# Mutating a minibinder against the beta-barrel protein YwiB

The starting design is a 90-residue minibinder modelled against YwiB, a beta-barrel protein from Sporomusaceae.

Target sequence: MALNGNTGINGVLITVTGCQRDADGVENIIELFTCGHSYMRNGVHYISYRETEVTGLEGATTLLKVYADYVILIRTGRVEQRQEFRTGKCCSSSYITPYGTMKMGVRTKYLTITRCVETDLVRGVDIEYELEIDGQWQSSNKLAVIVQGDKKNGH

Starting binder: MLRIIVRQTEGGADVSVPREGSDEPSRYRLRVDVREEGDLFIIDVTATRPDGSTHSLRAELEKDEASLPYFDLSIQQLVFAALREAAERE

Predicted complex (target, then binder):
Amino acid sequence: MALNGNTGINGVLITVTGCQRDADGVENIIELFTCGHSYMRNGVHYISYRETEVTGLEGATTLLKVYADYVILIRTGRVEQRQEFRTGKCCSSSYITPYGTMKMGVRTKYLTITRCVETDLVRGVDIEYELEIDGQWQSSNKLAVIVQGDKKNGH
Amino acid sequence: MLRIIVRQTEGGADVSVPREGSDEPSRYRLRVDVREEGDLFIIDVTATRPDGSTHSLRAELEKDEASLPYFDLSIQQLVFAALREAAERE
């Protein structure tokens, strides 16, 4: 009986930082402060948060499934996508919207997963990757996701 | 480089653009409006300052096979452009 098994599904503060640098050297950085959920199930850590219209992702929810040495990013809602990030590998996905589909390609250069020693829950995910869309290189990207206590804790 | 900080609220997005050499960021309420006219999507991004003044940019996206898959990218690019222009006029 797993009645004493706390899933750890709690409201958490999540900071998502995206950085893109294109072929002209133009760099854009967006930092999103939001609330989301963090929990562990069957040895896999899950981090979820709602996307914003400011990033062009209104109506989408992002779920990160964090394994020991790779991450799967899943988008649901208005956007459907399943993107694997694995160091040294090229992984593709379909970015599906009501208006059409982009074929995304990522080549992951570095992936760092930071965990709390006491709880083994993920505190941070940092991914550096090259992005292609429909076979054309777009940008060098960084994605950083930091998980903290909820906003009432002020941290 | 443009760095923006977003705090999502129930009524929309509060956006801050940090300024070099200042501890006071430029602040905006951001709104993205999309409508259709014939074979076009019309995308308007409006950044509203605390004093009620606004800065707006518009993009038009053709409803064809070459353009439509990039709808979300077009919104993102217009948002960055609008905020960059709004902050430059501070």

The binder's first strand pairs with the target's strand from E27 to F33 through backbone hydrogen bonds. The binder's helix lies across the target's V54, T55 and G56, while the loop before it meets Y99, G100 and M102.

All structures and binding outcomes here are computational estimates, and none has been measured. Each step mutates the binder and is compared with the parent sequence, the best design so far.

## Step 1: L2K and R7P

What do a lysine and a proline do in the first strand? Computed binding drops sharply. Binder position 2 loses its backbone hydrogen bonds to the target's E27 and I29, and P7 only grazes the target's F33. Proline lacks a backbone NH and may disturb the strand, though lysine could also contribute.

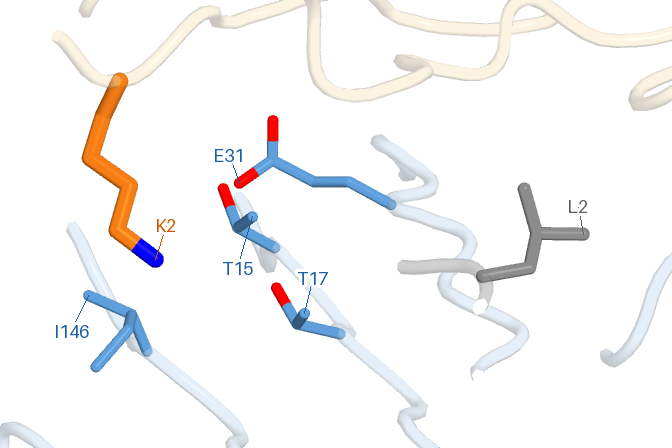
L2K near target T15, T17, E31 and I146, with the old binder overlaid on the new pose (old side chain gray, new orange, target residues blue). Each close-up shows one of several predicted models, with close polar atoms joined by dashes; the text goes by what most predictions agree on, which may be fewer bonds.

## Step 2: Y70W and R84Q

How does a larger loop aromatic fare alongside a helix glutamine? Predicted binding is weaker. W70 keeps the target's M102 and I133 and reaches Q138, but loses tyrosine's hydrogen bond to D134. Q84 gives up arginine's bond to the target's N28. Either loss could matter.

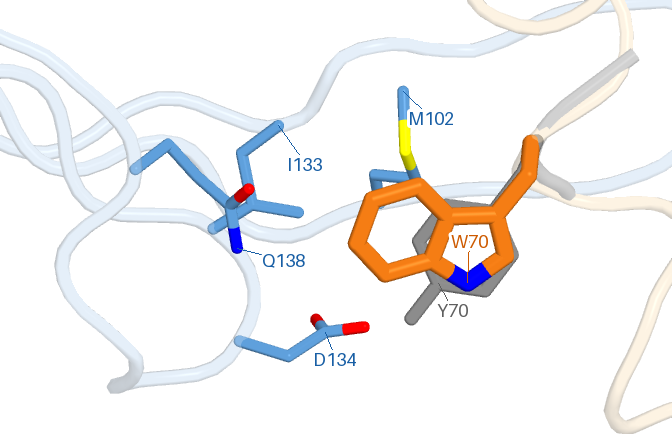
Y70W with target M102, I133, D134 and Q138.

## Step 3: R31E and L73V

What follows a charge reversal in the third strand and a shorter helix side chain? Computed binding hardly moves, so the parent sequence stays. Binder position 31 only brushes the target's E53 with either charge. V73 keeps the target's M102 but no longer reaches I133.

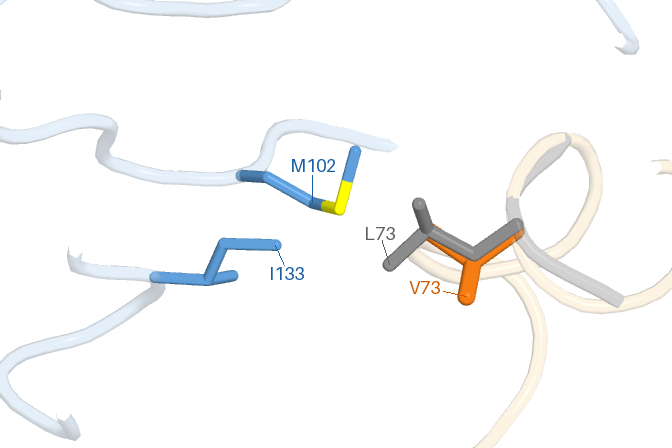
L73V with target M102 and I133.

## Step 4: A13S

Does a hydroxyl on the second strand matter? Predicted binding is about the same. Alanine and serine both sit at the fringe of the target's T52 and V54, and the mutation is not kept.

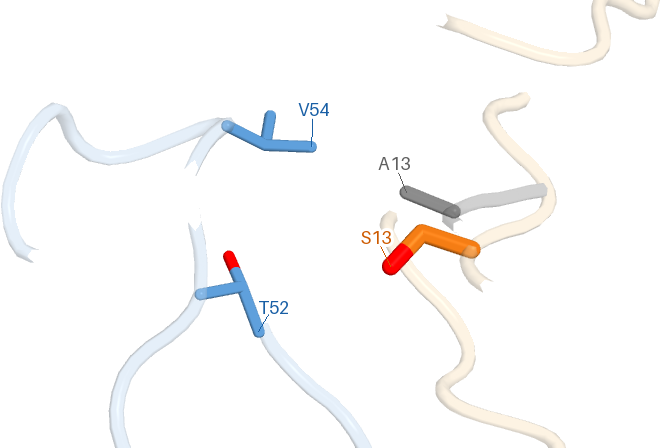
A13S with target T52 and V54.

## Step 5: I4E and F71I

What about glutamate in the first strand and isoleucine in the helix? The pair is computed to be strongly unfavorable, and the binder cannot be placed reliably. I4 lay against the target's I30, and F71 against its Y99. A charge beside I30 is plausibly costly, but so is losing the aromatic ring.

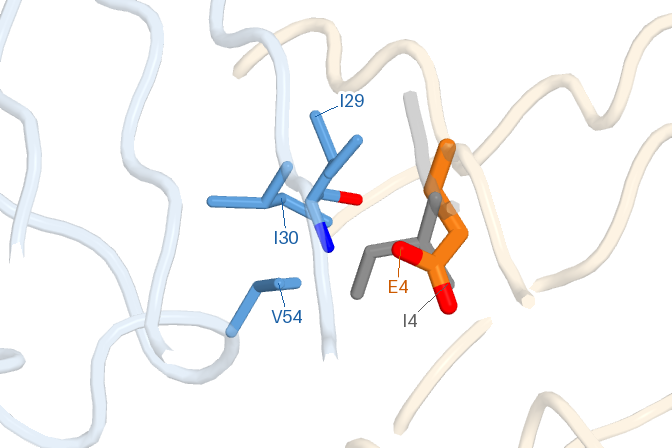
I4E with target I29, I30 and V54.

## Step 6: P69I

What happens when the loop's proline becomes isoleucine? Computed binding goes down. Position 69 moves from the target's G100 to M102, and the binder's L73 loses the target's I133. Proline's constrained backbone may help hold this loop in shape.

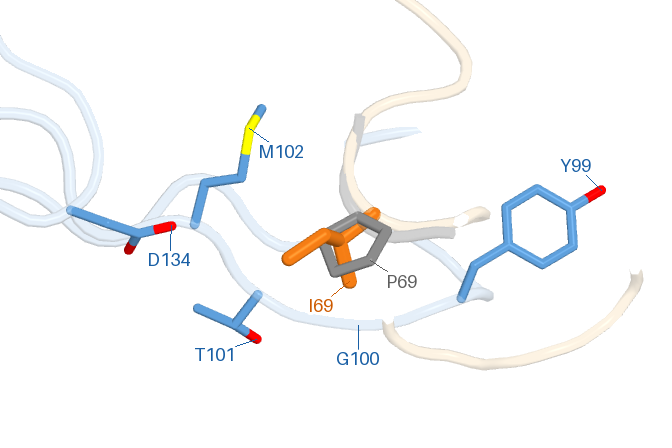
P69I with target Y99, G100, T101, M102 and D134.

## Step 7: R3N and R7F

What comes of replacing the first strand's arginines? These mutations are predicted to weaken binding. N3 still touches the target's I29 but loses the salt bridge to E31, while F7 meets the target's F33 as arginine did. The missing charge pair is a likely, though unisolated, cause.

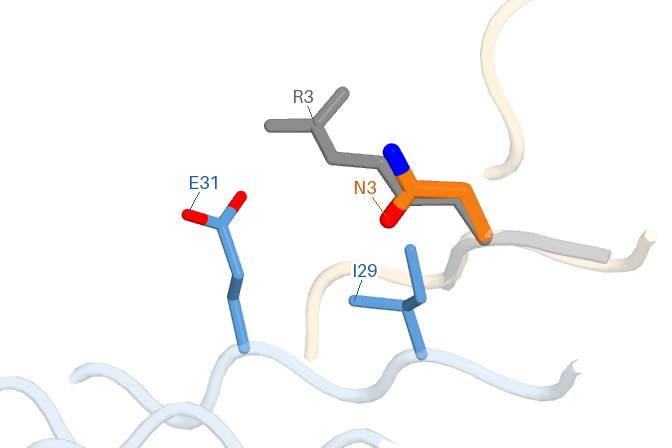
R3N with target I29 and E31.

## Step 8: A13V and P69T

How do branched side chains suit the second strand and the loop? Predicted binding weakens. V13 makes contact with the target's E53, but T69 leaves G100 and only skims the target's T101 and M102. This fits a role for proline, although valine's share is unknown.

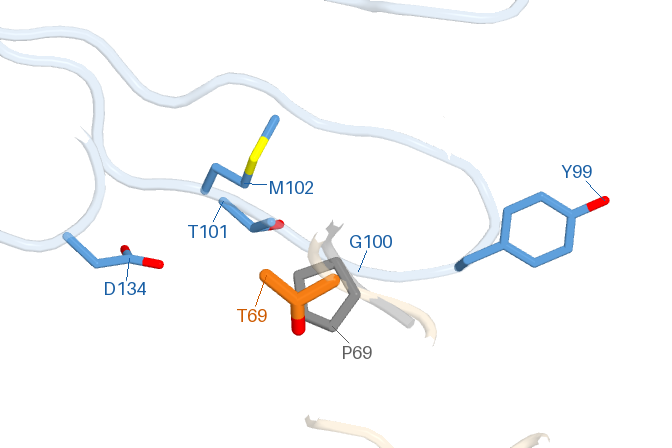
P69T with target Y99, G100, T101, M102 and D134.

## Step 9: Y70L

What does leucine do in place of the loop's tyrosine? Computed binding falls. L70 loses the target's I133 and D134 and scarcely reaches M102. Nearby, the binder's D72 and L73 also lose contacts, suggesting that tyrosine helps seat the start of the helix.

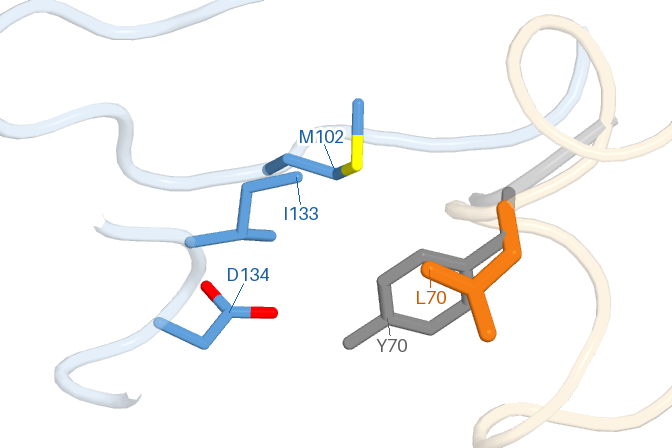
Y70L with target M102, I133 and D134.

## Step 10: L30N and Y70F

What if the third strand gains an amide while tyrosine loses its hydroxyl? Predicted binding is much weaker. N30 only grazes the target's V54, where leucine fitted snugly, and F70 has no lasting target contact. Both nonpolar packing and the hydrogen bond to the target's D134 may matter.

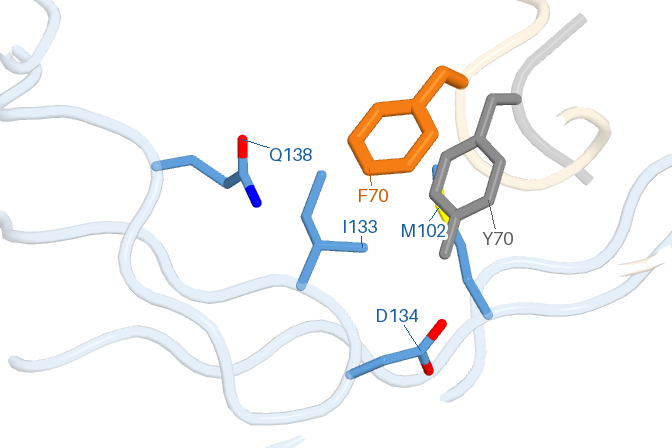
Y70F with target M102, I133, D134 and Q138.

## Step 11: F80Y

Does a hydroxyl on this helix ring make a difference? Computed binding is essentially level, and the parent sequence stands. Y80 stays against the target's N28 but loses I30, apparently at little cost.

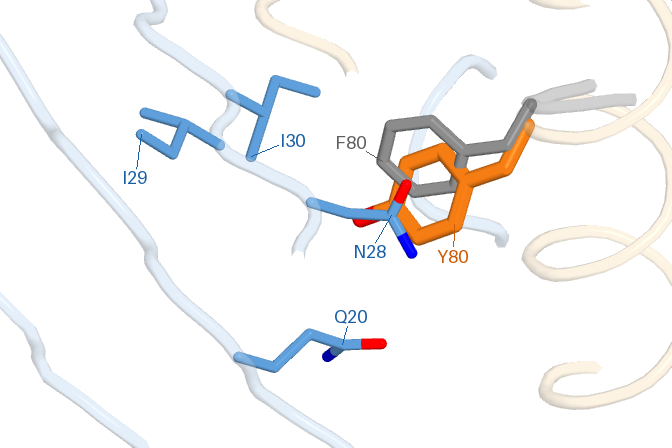
F80Y with target Q20, N28, I29 and I30.

## Step 12: Q8V

What does valine do at the end of the first strand? Predicted binding is stronger, and this becomes the parent sequence. Q8 hydrogen-bonded to the target's T52. V8 instead nestles against the target's I30, L32 and V54 and pairs its backbone with E31 and F33, the role the binder's V6 had.

The binder's R3 and I4 now bond to the target's E27, so the strand appears to have slid by two residues. Valine's liking for strands and nonpolar surfaces may favor this alignment.

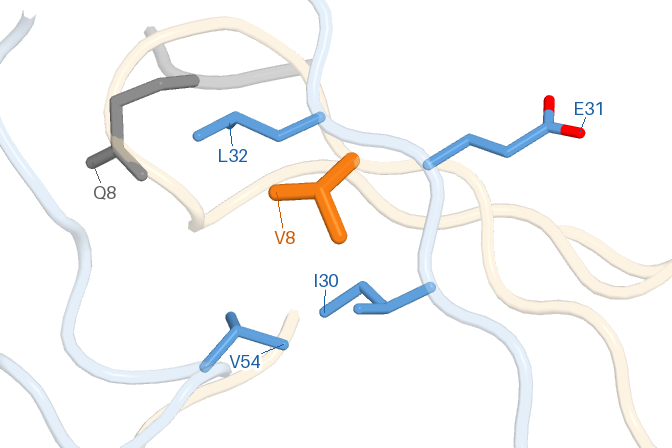
Q8V with target I30, E31, L32 and V54, the old binder overlaid on the new pose.

## Step 13: L2F and V8P

How do phenylalanine and proline fare at opposite ends of that strand? Computed binding goes up, and both mutations enter the parent sequence. F2 pairs its backbone with the target's E27 and I29, the binder's R3 regains its salt bridge to the target's E31, and P8 rests against the target's L32.

The original alignment is back. Proline cannot donate a backbone hydrogen bond as V8 did, which may disfavor the shifted pairing. Neither mutation can be credited alone.

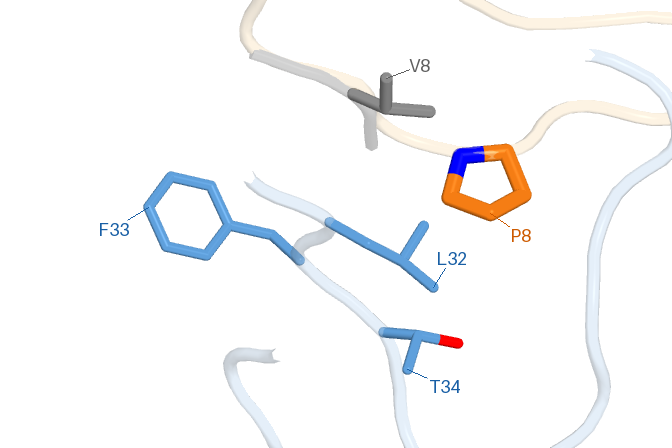
V8P with target L32, F33 and T34, the old binder overlaid on the new pose.

## Step 14: F41I and D72A

What follows smaller side chains in the fourth strand and the helix? The change is computed to be unfavorable. I41 still meets the target's Y99. A72 touches the target's Y95 but loses aspartate's hydrogen bond to it and the salt bridge to R78. The binder's Y70 also loses the target's M102 and D134. These losses probably outweigh new contacts elsewhere.

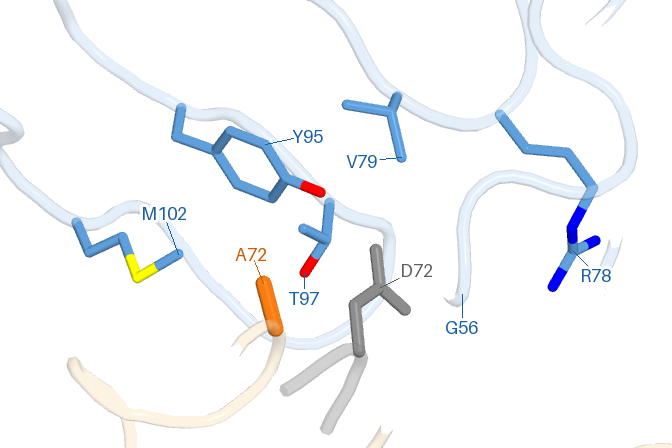
D72A with target G56, R78, V79, Y95, T97 and M102.

## Step 15: L57K

Does a charge in the fifth strand matter? Predicted binding is little changed, and the mutation is not kept. Neither leucine nor lysine makes steady contact with the target.

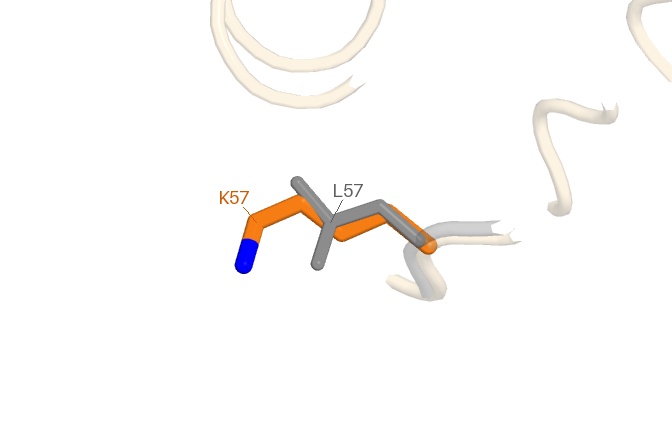
L57K, with no target residue close enough to draw.

## Step 16: V6D and L73E

What do acids do in the first strand and the helix? Computed binding falls steeply, leaving no dependable pose. V6 lay against the target's I30, L32 and V54, and L73 against its M102 and I133. Either nonpolar patch would probably be a poor home for a charge.

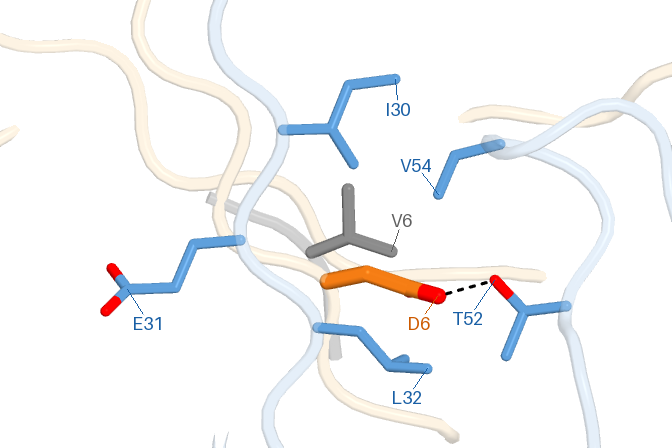
V6D with target I30, E31, L32, T52 and V54.

## Step 17: V6I

What does one more carbon do at position 6? Predicted binding holds about steady, so valine stays. I6 keeps the same backbone pairing and the target's I30, L32 and V54, suggesting room for either branched side chain.

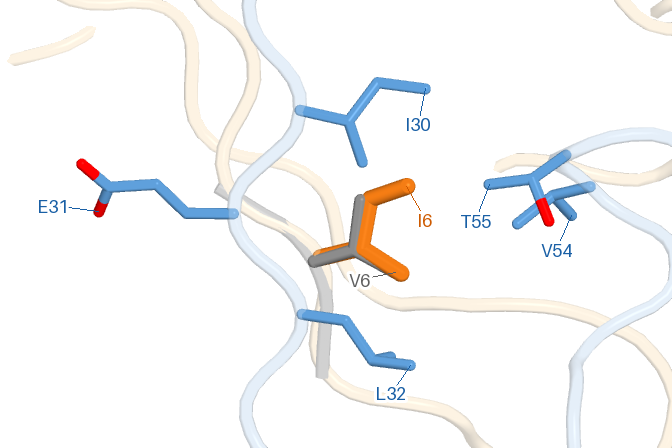
V6I with target I30, E31, L32, V54 and T55.

## Step 18: P69I

How does this loop mutation behave in the current parent sequence? It is again predicted to weaken binding. I69 keeps the target's G100 and adds T101 and M102, so the contacts do not explain the decline. Loop shape remains a possible reason.

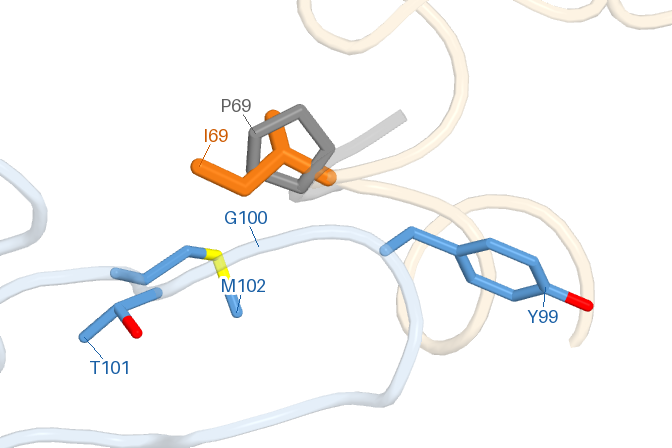
P69I with target Y99, G100, T101 and M102.

## The resulting design

The best design comes from step 13 and differs from the start by L2F and Q8P. Its predicted binding is much stronger than the starting design's, and its interface is modelled with confidence.

Final binder: MFRIIVRPTEGGADVSVPREGSDEPSRYRLRVDVREEGDLFIIDVTATRPDGSTHSLRAELEKDEASLPYFDLSIQQLVFAALREAAERE

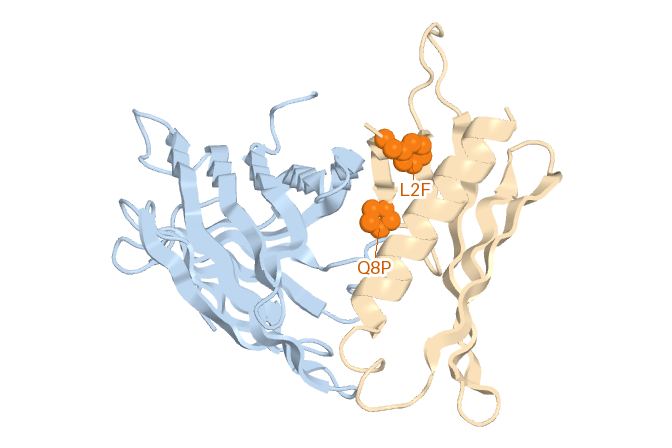
The final complex, with the target pale blue, the binder pale orange and side chains that differ from the start as orange spheres.

## What this target wants from a binder

The predictions favor a strand paired with the target's E27 to F33. On the binder, that means isoleucine at 4, valine or isoleucine at 6 and arginine at 3 opposite the target's E31, with F2 and P8 together at the ends. The binder's L30 adds nonpolar cover for the target's V54.

In the loop and helix, they favor proline at 69, tyrosine at 70 for the target's M102 and D134, and aspartate at 72 for its R78 and Y95. The binder's F41 and F71 sit by the target's Y99, and leucine or valine serves at 73. Modest changes at binder positions 13, 31, 57 and 80 appear tolerated.

The predictions argue against replacing the binder's P69 or Y70, placing acids against the nonpolar patches, or putting proline at 7 within the paired strand. Much of this advice rests on paired mutations, whose separate effects remain uncertain.